How does a protein grip a surface where charged side chains crowd around a few greasy ones? That was the problem posed by this site on a UspA domain-containing protein from Dictyosteliaceae. A strand offered methionine, leucine and lysine, and a neighbouring helix carried a row of glutamates. A binder had to cover the nonpolar groups while leaving the charges with either water or a partner.

The target sequence was: MKYLISLDGSQQSHKAFELAENLYKPGDHMHIVTITKPKQPLEKGEELLERYEQLCAEKGIKNERIMLKSQDVGIGLEQAISDYSIDILILGTRGMNTLKKIFINSVSNYAMNHAACDVIIAK

The starting binder was this nanobody: QVQLVESGGGVVQPGRSLRLSCAASGSNIRINGMGWYRQAPGKQRELVASIAVADGETNYADSVKGRFTISRDNSKNTMYLQMNSLKPEDTAVYYCYAYIIIGRVGGVDRLRRYWGQGTQVTVSS

In silico complex, binder last:
């Protein structure tokens, strides 16, 4: 399984990571992504990636970091799902508005690009 | 392939100045931003200064505000750190970094951070 977790420094995004950690099995691949809007500095996203890469390494979780700059978080997530052939996107509760935008924007694109990608909301 | 080369480090007395340079090279590189980290013995690496390419916006650590100035040459992929009024507390290895755009599709930029090898700055009597 290839997981995608979007990190933004919130407790909700951390809960999404913890859920993915609990689902993770040997042979799975954890993708951790930060998406920075054009007006925001990249350093916060970099620090998050470094922290979570270290957490993954400590627990023997195979992982890959993804750093994106995008005006729209949903568009960034769609691109990451496509580029990395993600099986499961895990979002925190703050991700619900993003999820709605993904579904609205992706009626035609989601069917072509993400036919096998499931979405899980971490409480 | 991206390479960052620092220069300008050295040993100086307190109150003196140094100017660090960081040159970025590689085929078709697109720099999003550049900056400097430093690491003193026994301490964690800390951000010193950064500059965004698109609008030239700068950020500084509180410990260097008013003493250090980051700048970039418009005609070259070279960044500078002017370090004035140096203190013993500024002694560290200084590392330049750059965020490079390695992919651009549908309004999404994929970025990667590159590091220089570091240059030693020592401030002592």
């Amino acid at each position: 399984m290839k997981y995608l977790i979007s990190l933004d420094g919130s407790q909700q995004s951390h809960k999404a990571f913890e859920l993915a950690e609990n689902l993770y099995k040997p042979g799975d691949h954890m993708h951790i992504v930060t998406i920075t809007k054009p007006k925001q500095p990249l350093e916060k996203g970099e620090e998050l990636l470094e922290r979570y890469e270290q957490l993954c390494a400590e627990k023997g979780i195979k992982n890959e970091r993804i750093m994106l700059k995008s005006q729209d978080v949903g568009i960034g997530l769609e691109q990451a799902i496509s580029d990395y052939s993600i099986d499961i996107l895990i979002l925190g509760t703050r991700g619900m508005n993003t999820l709605k935008k993904i579904f609205i924007n992706s009626v035609s694109n989601y069917a072509m690009n993400h036919a096998a990608c499931d979405v899980i909301i971490a409480k | 392939q991206v390479q960052l080369v620092e220069s300008g480090g050295g040993v100086v007395q307190p109150g003196r100045s140094l100017r660090l340079s960081c040159a970025a090279s590689g085929s078709n590189i697109r720099i999003n931003g550049m900056g400097w980290y430093r690491q003193a013995p026994g301490k964690q690496r800390e951000l010193v200064a950064s500059i965004a390419v698109a609008d030239g916006e700068t950020n500084y650590a509180d410990s260097v505000k008013g003493r250090f100035t980051i700048s970039r040459d418009n005609s070259k992929n070279t960044m500078y750190l002017q370090m004035n009024s140096l203190k013993p507390e500024d002694t560290a290895v200084y590392y330049c970094y750059a965020y490079i755009i390695i992919g651009r599709v549908g309004g999404v930029d994929r970025l990667r951070r590159y590091w220089g090898q570091g240059t030693q700055v020592t401030v002592s009597s």

Every structure and outcome here came from a predictive model, so real binding may differ. Residues are numbered sequentially along each chain, without an antibody scheme.

The nanobody's CDR3 loop made most of the starting contacts. Its Asp109 and Leu111 paired backbone to backbone with the target strand, Val108 lay between strand and helix, and Arg113 reached the glutamates. This was our first baseline, meaning the best design so far.

## Design 1: Y99W

As for Y99W, the binder ended up with weaker predicted binding. Its Tyr99, in CDR3, had rested against target Leu42 and Met67, and with tryptophan the complex could not be placed reliably. The larger ring may not have fitted.

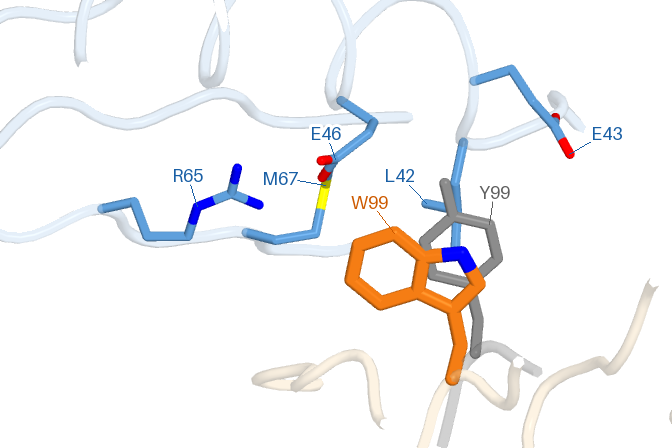
Y99W is shown with the old side chain gray, the new one orange, and target residues, including Leu42 and Met67, blue. Here and below, any dashes link polar atoms that lie close in one sampled model; some don't hold up in repeat predictions, and the text doesn't count them.

## Design 2: G106R, R110L, L111I

With G106R, R110L and L111I in place, predicted binding fell. In CDR3, Gly106 had grazed target Ile75, Arg110 had touched Leu68 and hydrogen-bonded to Tyr84, and Leu111 had covered Leu42, Met67 and Lys69. No dependable structure emerged, and no single substitution could be blamed.

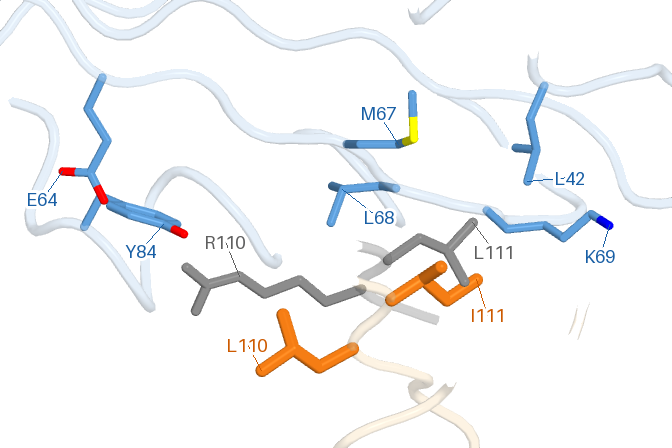
L111I and R110L are overlaid on the earlier pose, near target Met67, Leu68 and Tyr84.

## Design 3: V105L, G106S, R113E

Benchmarked against the baseline, the V105L, G106S and R113E variant ranked lower for predicted binding, and its pose was uncertain. Binder Val105 and Gly106 had lain by target Gln79 and Ile75, while Arg113 had formed salt bridges with Glu46 and Glu50. A glutamate facing those two acids would plausibly be repelled, though it was not tested alone.

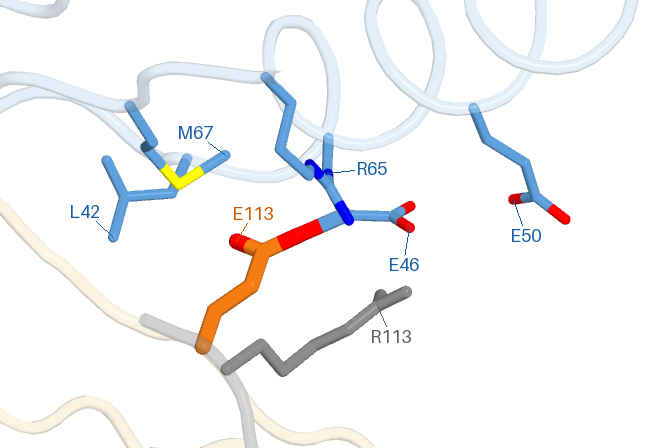
R113E appears beside target Glu46, Glu50 and Arg65.

## Design 4: N32D

Edited by N32D, the binder was expected to hold the target less strongly. Asn32, in CDR1, had hydrogen-bonded to target Lys69. Aspartate could in principle pair with that lysine, but the variant had no trustworthy pose, and the contacts left the loss unexplained.

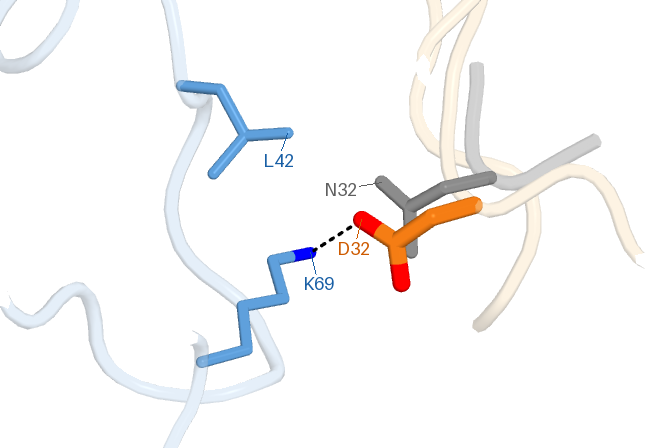
N32D appears beside target Leu42 and Lys69.

## Design 5: R110D

As for R110D, the nanobody came out binding better in the prediction. Asp110 kept the arginine's contact with target Leu68 and its hydrogen bond to Tyr84, so the local contacts did not explain the gain. Elsewhere, binder Ser50 and Tyr99 gained hydrogen bonds to target Glu43 and Glu46, respectively, perhaps because the nanobody settled differently. R110D joined the baseline.

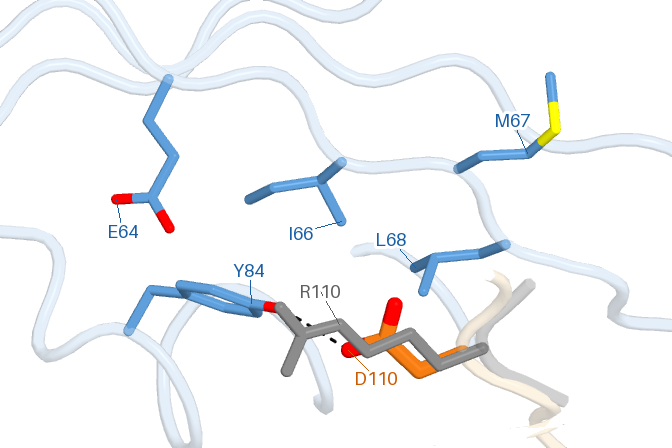
R110D is drawn with target Ile66, Leu68 and Tyr84.

## Design 6: N32D, G106R

With N32D and G106R installed, computed binding rose. Asp32 still leaned on target Lys69, now with a salt bridge in place of the hydrogen bond. Where glycine had only brushed target Ile75, Arg106 formed a salt bridge with Glu78.

Both charge pairs may have helped. But recall that N32D alone had lost ground in the starting binder: either its effect depended on the other substitutions, or the arginine outweighed it. Both were carried forward.

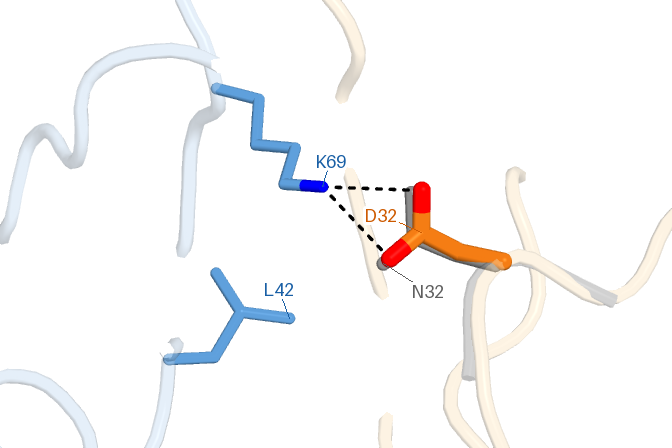
N32D is drawn with target Leu42 and Lys69.

## Design 7: V105P

Against that baseline, V105P ranked far lower for predicted binding. Valine had rested on target Gln79, which proline hardly reached. Binder Arg104 picked up Gln79 and a salt bridge to target Asp83, and binder Tyr37 met Glu46. However, Asp32 lost its hold on target Lys69, and Tyr99 its hydrogen bond to Glu46. Proline restricts the backbone, so it may have reshaped the loop and shifted the interface.

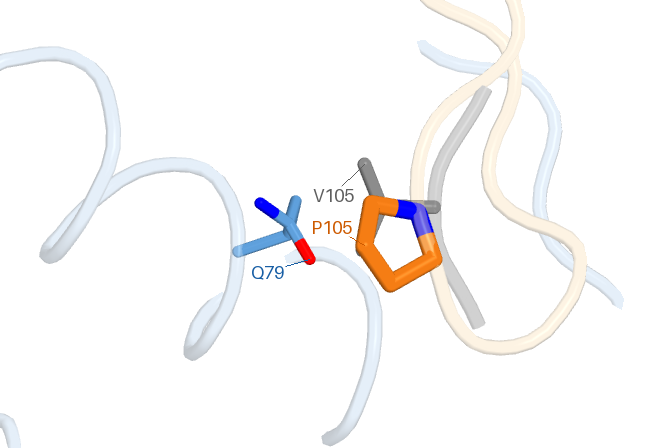
V105P is shown next to target Gln79.

## Design 8: Y99F, V108I, L111I

Once edited by Y99F, V108I and L111I, the binder was predicted to bind far less strongly, with no reliable pose. Phenylalanine lacked the hydroxyl that Tyr99 had offered target Glu46. Isoleucine added bulk where Val108 had nestled among target Leu68, Ser70, Ile75, Gly76 and Gln79, and L111I moved a branch closer to the backbone that paired with Met67. Any of these could have contributed.

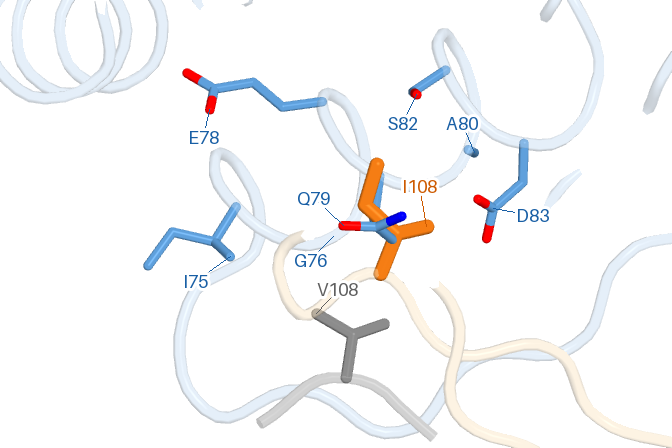
V108I is overlaid on the earlier pose, near target Ile75, Gly76 and Gln79.

## Design 9: Y99F, D110Q, R113L

As for Y99F, D110Q and R113L, modelled binding ended up far worse, and the complex was poorly defined. Binder Asp110 had hydrogen-bonded to target Tyr84, something glutamine could also do. The other two substitutions removed the hydroxyl and the positive charge that had engaged target Glu46 and Glu50, a plausible cost.

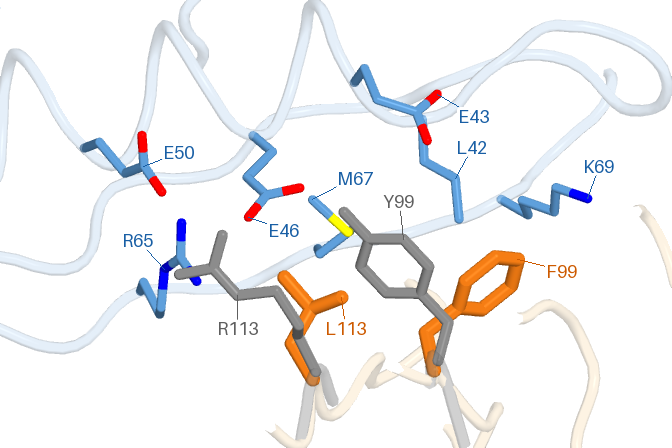
R113L and Y99F are superimposed on the earlier pose, with target Glu46, Glu50 and Met67.

## Design 10: D110L

With D110L alone in place, predicted binding fell sharply. Asp110 had touched target Leu68 and bonded to Tyr84, although it sat near the like charge of target Asp83. The leucine variant could not be positioned with confidence. Losing the hydrogen bond may have mattered in this particular background, but the contacts could not establish that.

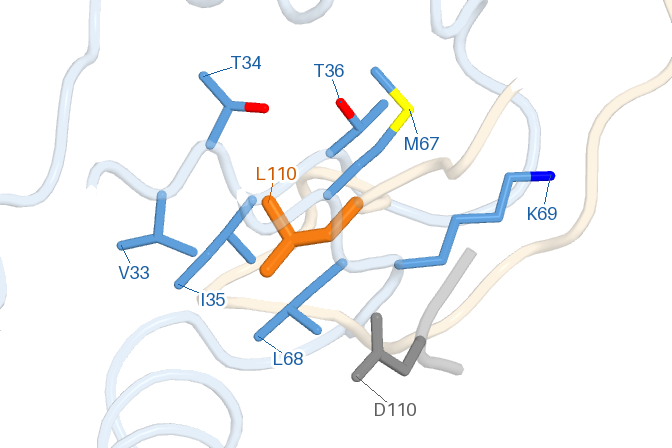
D110L is laid onto the earlier pose, with target Met67, Leu68 and Lys69.

## Design 11: L111F

Compared with the baseline, L111F ranked about equally for predicted binding. Phe111 covered target Leu42, Met67 and Lys69 as leucine had, and kept the backbone hydrogen bond to Met67. Binder Asp32 gained contact with target Leu42 and binder Tyr37 bonded to Glu50, while framework Leu47 left Glu43. The patch apparently tolerated a ring without rewarding it, and the baseline kept leucine.

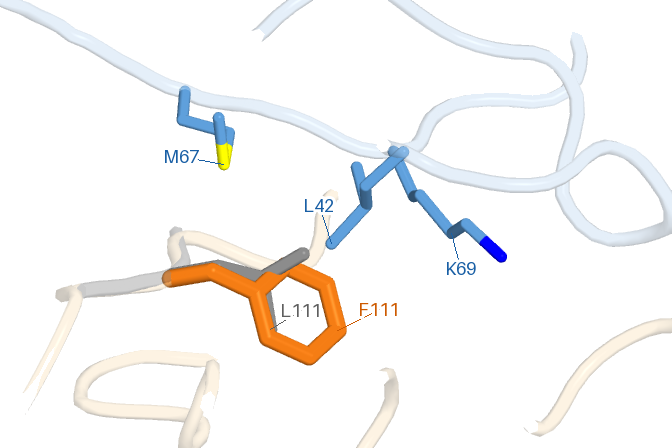
L111F appears against target Leu42, Met67 and Lys69.

## Design 12: Y99F, V108I

Given Y99F and V108I, the nanobody was expected to bind much less strongly, and no convincing pose emerged. So the loss in design 8 had not required L111I. The missing hydrogen bond to target Glu46 and crowding near Ile75 and Gly76 both remained candidates.

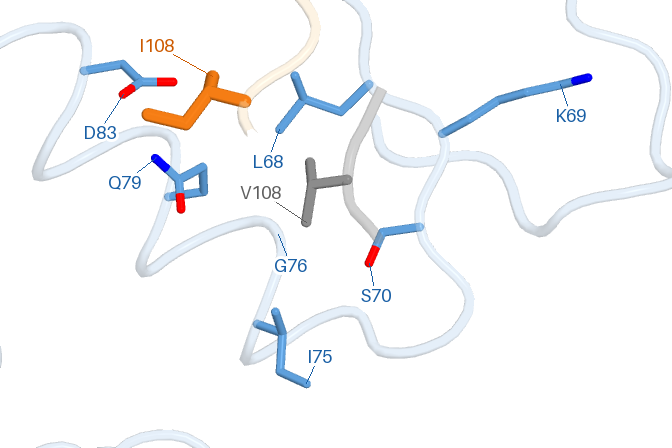
V108I is superimposed on the earlier pose, among target Leu68, Ser70, Ile75 and Gln79.

## Design 13: Y99M, D109W, D110M

As for Y99M, D109W and D110M, the binder finished far worse in predicted binding, its placement unresolved. The methionines could not reproduce the hydrogen bonds to target Glu46 and Tyr84. Asp109 had held target Lys69 through its backbone, a pairing that bulky tryptophan might have disturbed. These effects could not be separated.

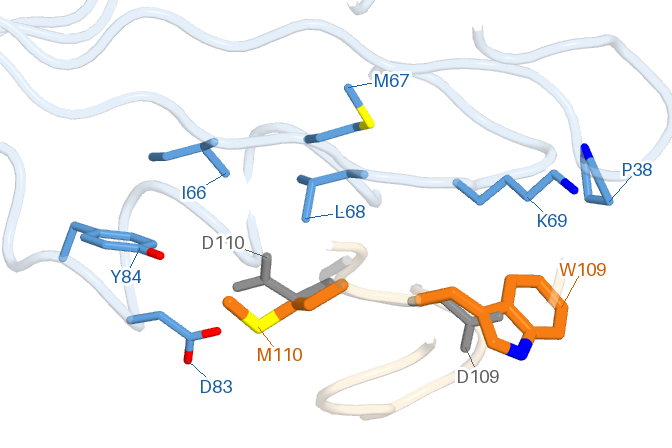
D110M and D109W are shown with target Leu68, Lys69 and Tyr84.

## Design 14: V108I, R113I

With V108I and R113I in place, computed binding dropped steeply, leaving no credible pose. Isoleucine could not replace the salt bridges from Arg113 to target Glu46 and Glu50, and the closely surrounded Val108 had again been enlarged. Either or both may have been responsible.

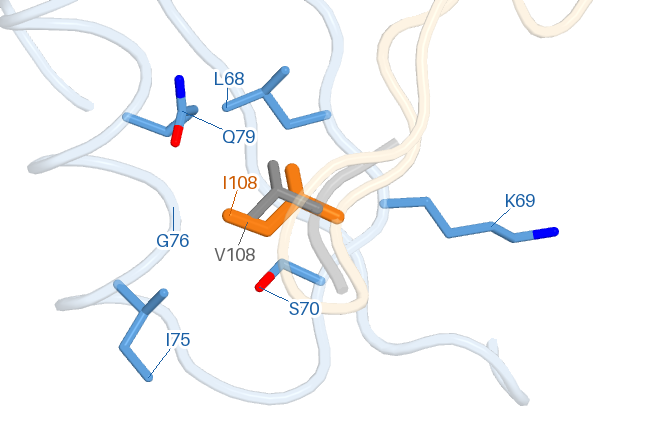
V108I appears among target Leu68, Ser70, Ile75 and Gly76.

## Design 15: R106Y

Set against the baseline, R106Y ranked far lower for modelled binding. Arg106 had formed a salt bridge with target Glu78, whereas the tyrosine variant found no dependable placement. This single substitution suggested that the arginine's charge or flexible reach mattered here.

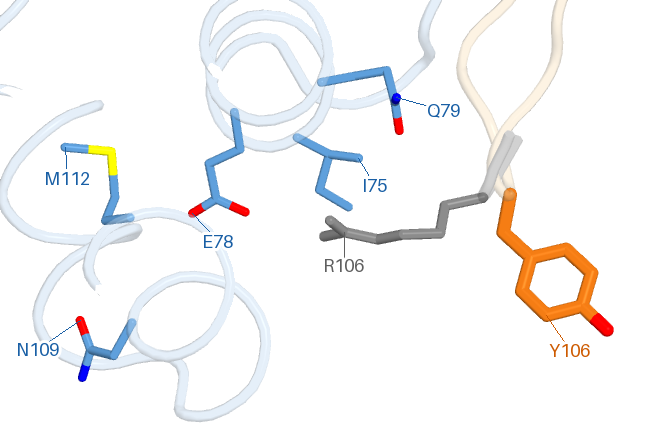
R106Y is drawn with target Ile75, Glu78 and Gln79.

## Design 16: G33S, D110L, L111I

Edited by G33S, D110L and L111I, the binder was predicted to bind more strongly. In CDR1, Ser33 just brushed target Leu42, where glycine had made no steady contact. Leu110 stayed on target Leu68, giving up both the Tyr84 hydrogen bond and the like-charge encounter with Asp83. Ile111 lost target Lys69 but kept Leu42, Met67 and the backbone bond. Elsewhere, binder Asp32 and Tyr97 settled against target Leu42 and Glu43, respectively, and framework Arg45 gained a salt bridge to Glu50.

Notice that D110L had fared badly alone, and L111I had appeared only in losing designs. The three substitutions may have reseated the loops together, but none could take individual credit. All were kept.

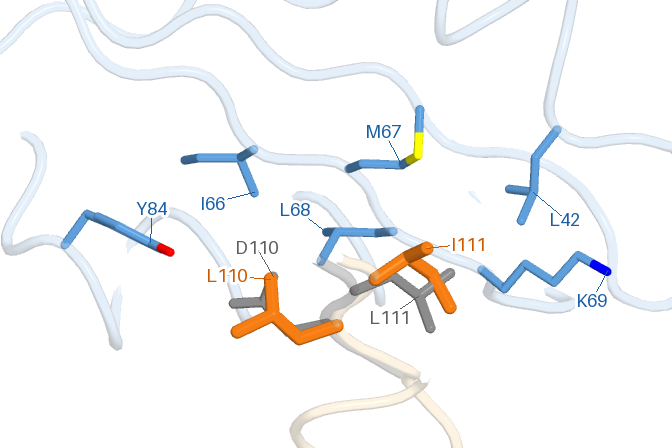
L111I and D110L are shown with target Leu42, Met67, Leu68 and Tyr84.

## What the predictions favored

The best design overall combined N32D, G33S, G106R, R110L and L111I. It ranked far above the start for predicted binding, with a moderately confident interface.

Its sequence was: QVQLVESGGGVVQPGRSLRLSCAASGSNIRIDSMGWYRQAPGKQRELVASIAVADGETNYADSVKGRFTISRDNSKNTMYLQMNSLKPEDTAVYYCYAYIIIGRVRGVDLIRRYWGQGTQVTVSS

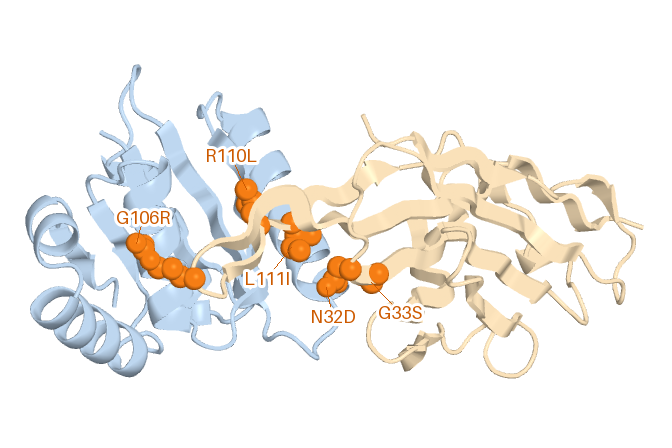
The whole final complex shows the target in pale blue, the binder in pale orange, and side chains changed from the start as orange spheres.

So what did this target want? The predictions favored a CDR3 backbone paired with the target strand through binder positions 109 and 111, with compact valine at 108 and a hydrophobic side chain at 111 over target Leu42 and Met67. Position 110 covered target Leu68, but the choice between aspartate and leucine depended on the accompanying substitutions.

Around that core, they favored polar partners: binder Tyr97 and Tyr99 for target Glu43 and Glu46, Arg113 for Glu46 and Glu50, Arg45 for Glu50, and, in the later backgrounds, Asp32 for Lys69. Arginine was also preferred at 106, although its partner in the final model was the target's Tyr110 rather than Glu78.

They disfavored proline at binder position 105, tyrosine at 106 and tryptophan at 99. Every design that otherwise replaced Tyr99, enlarged Val108 or removed Arg113 also lost, though those substitutions came only in combinations. Above all, the predictions favored judging substitutions in context, since two that had lost alone ended up in the best design.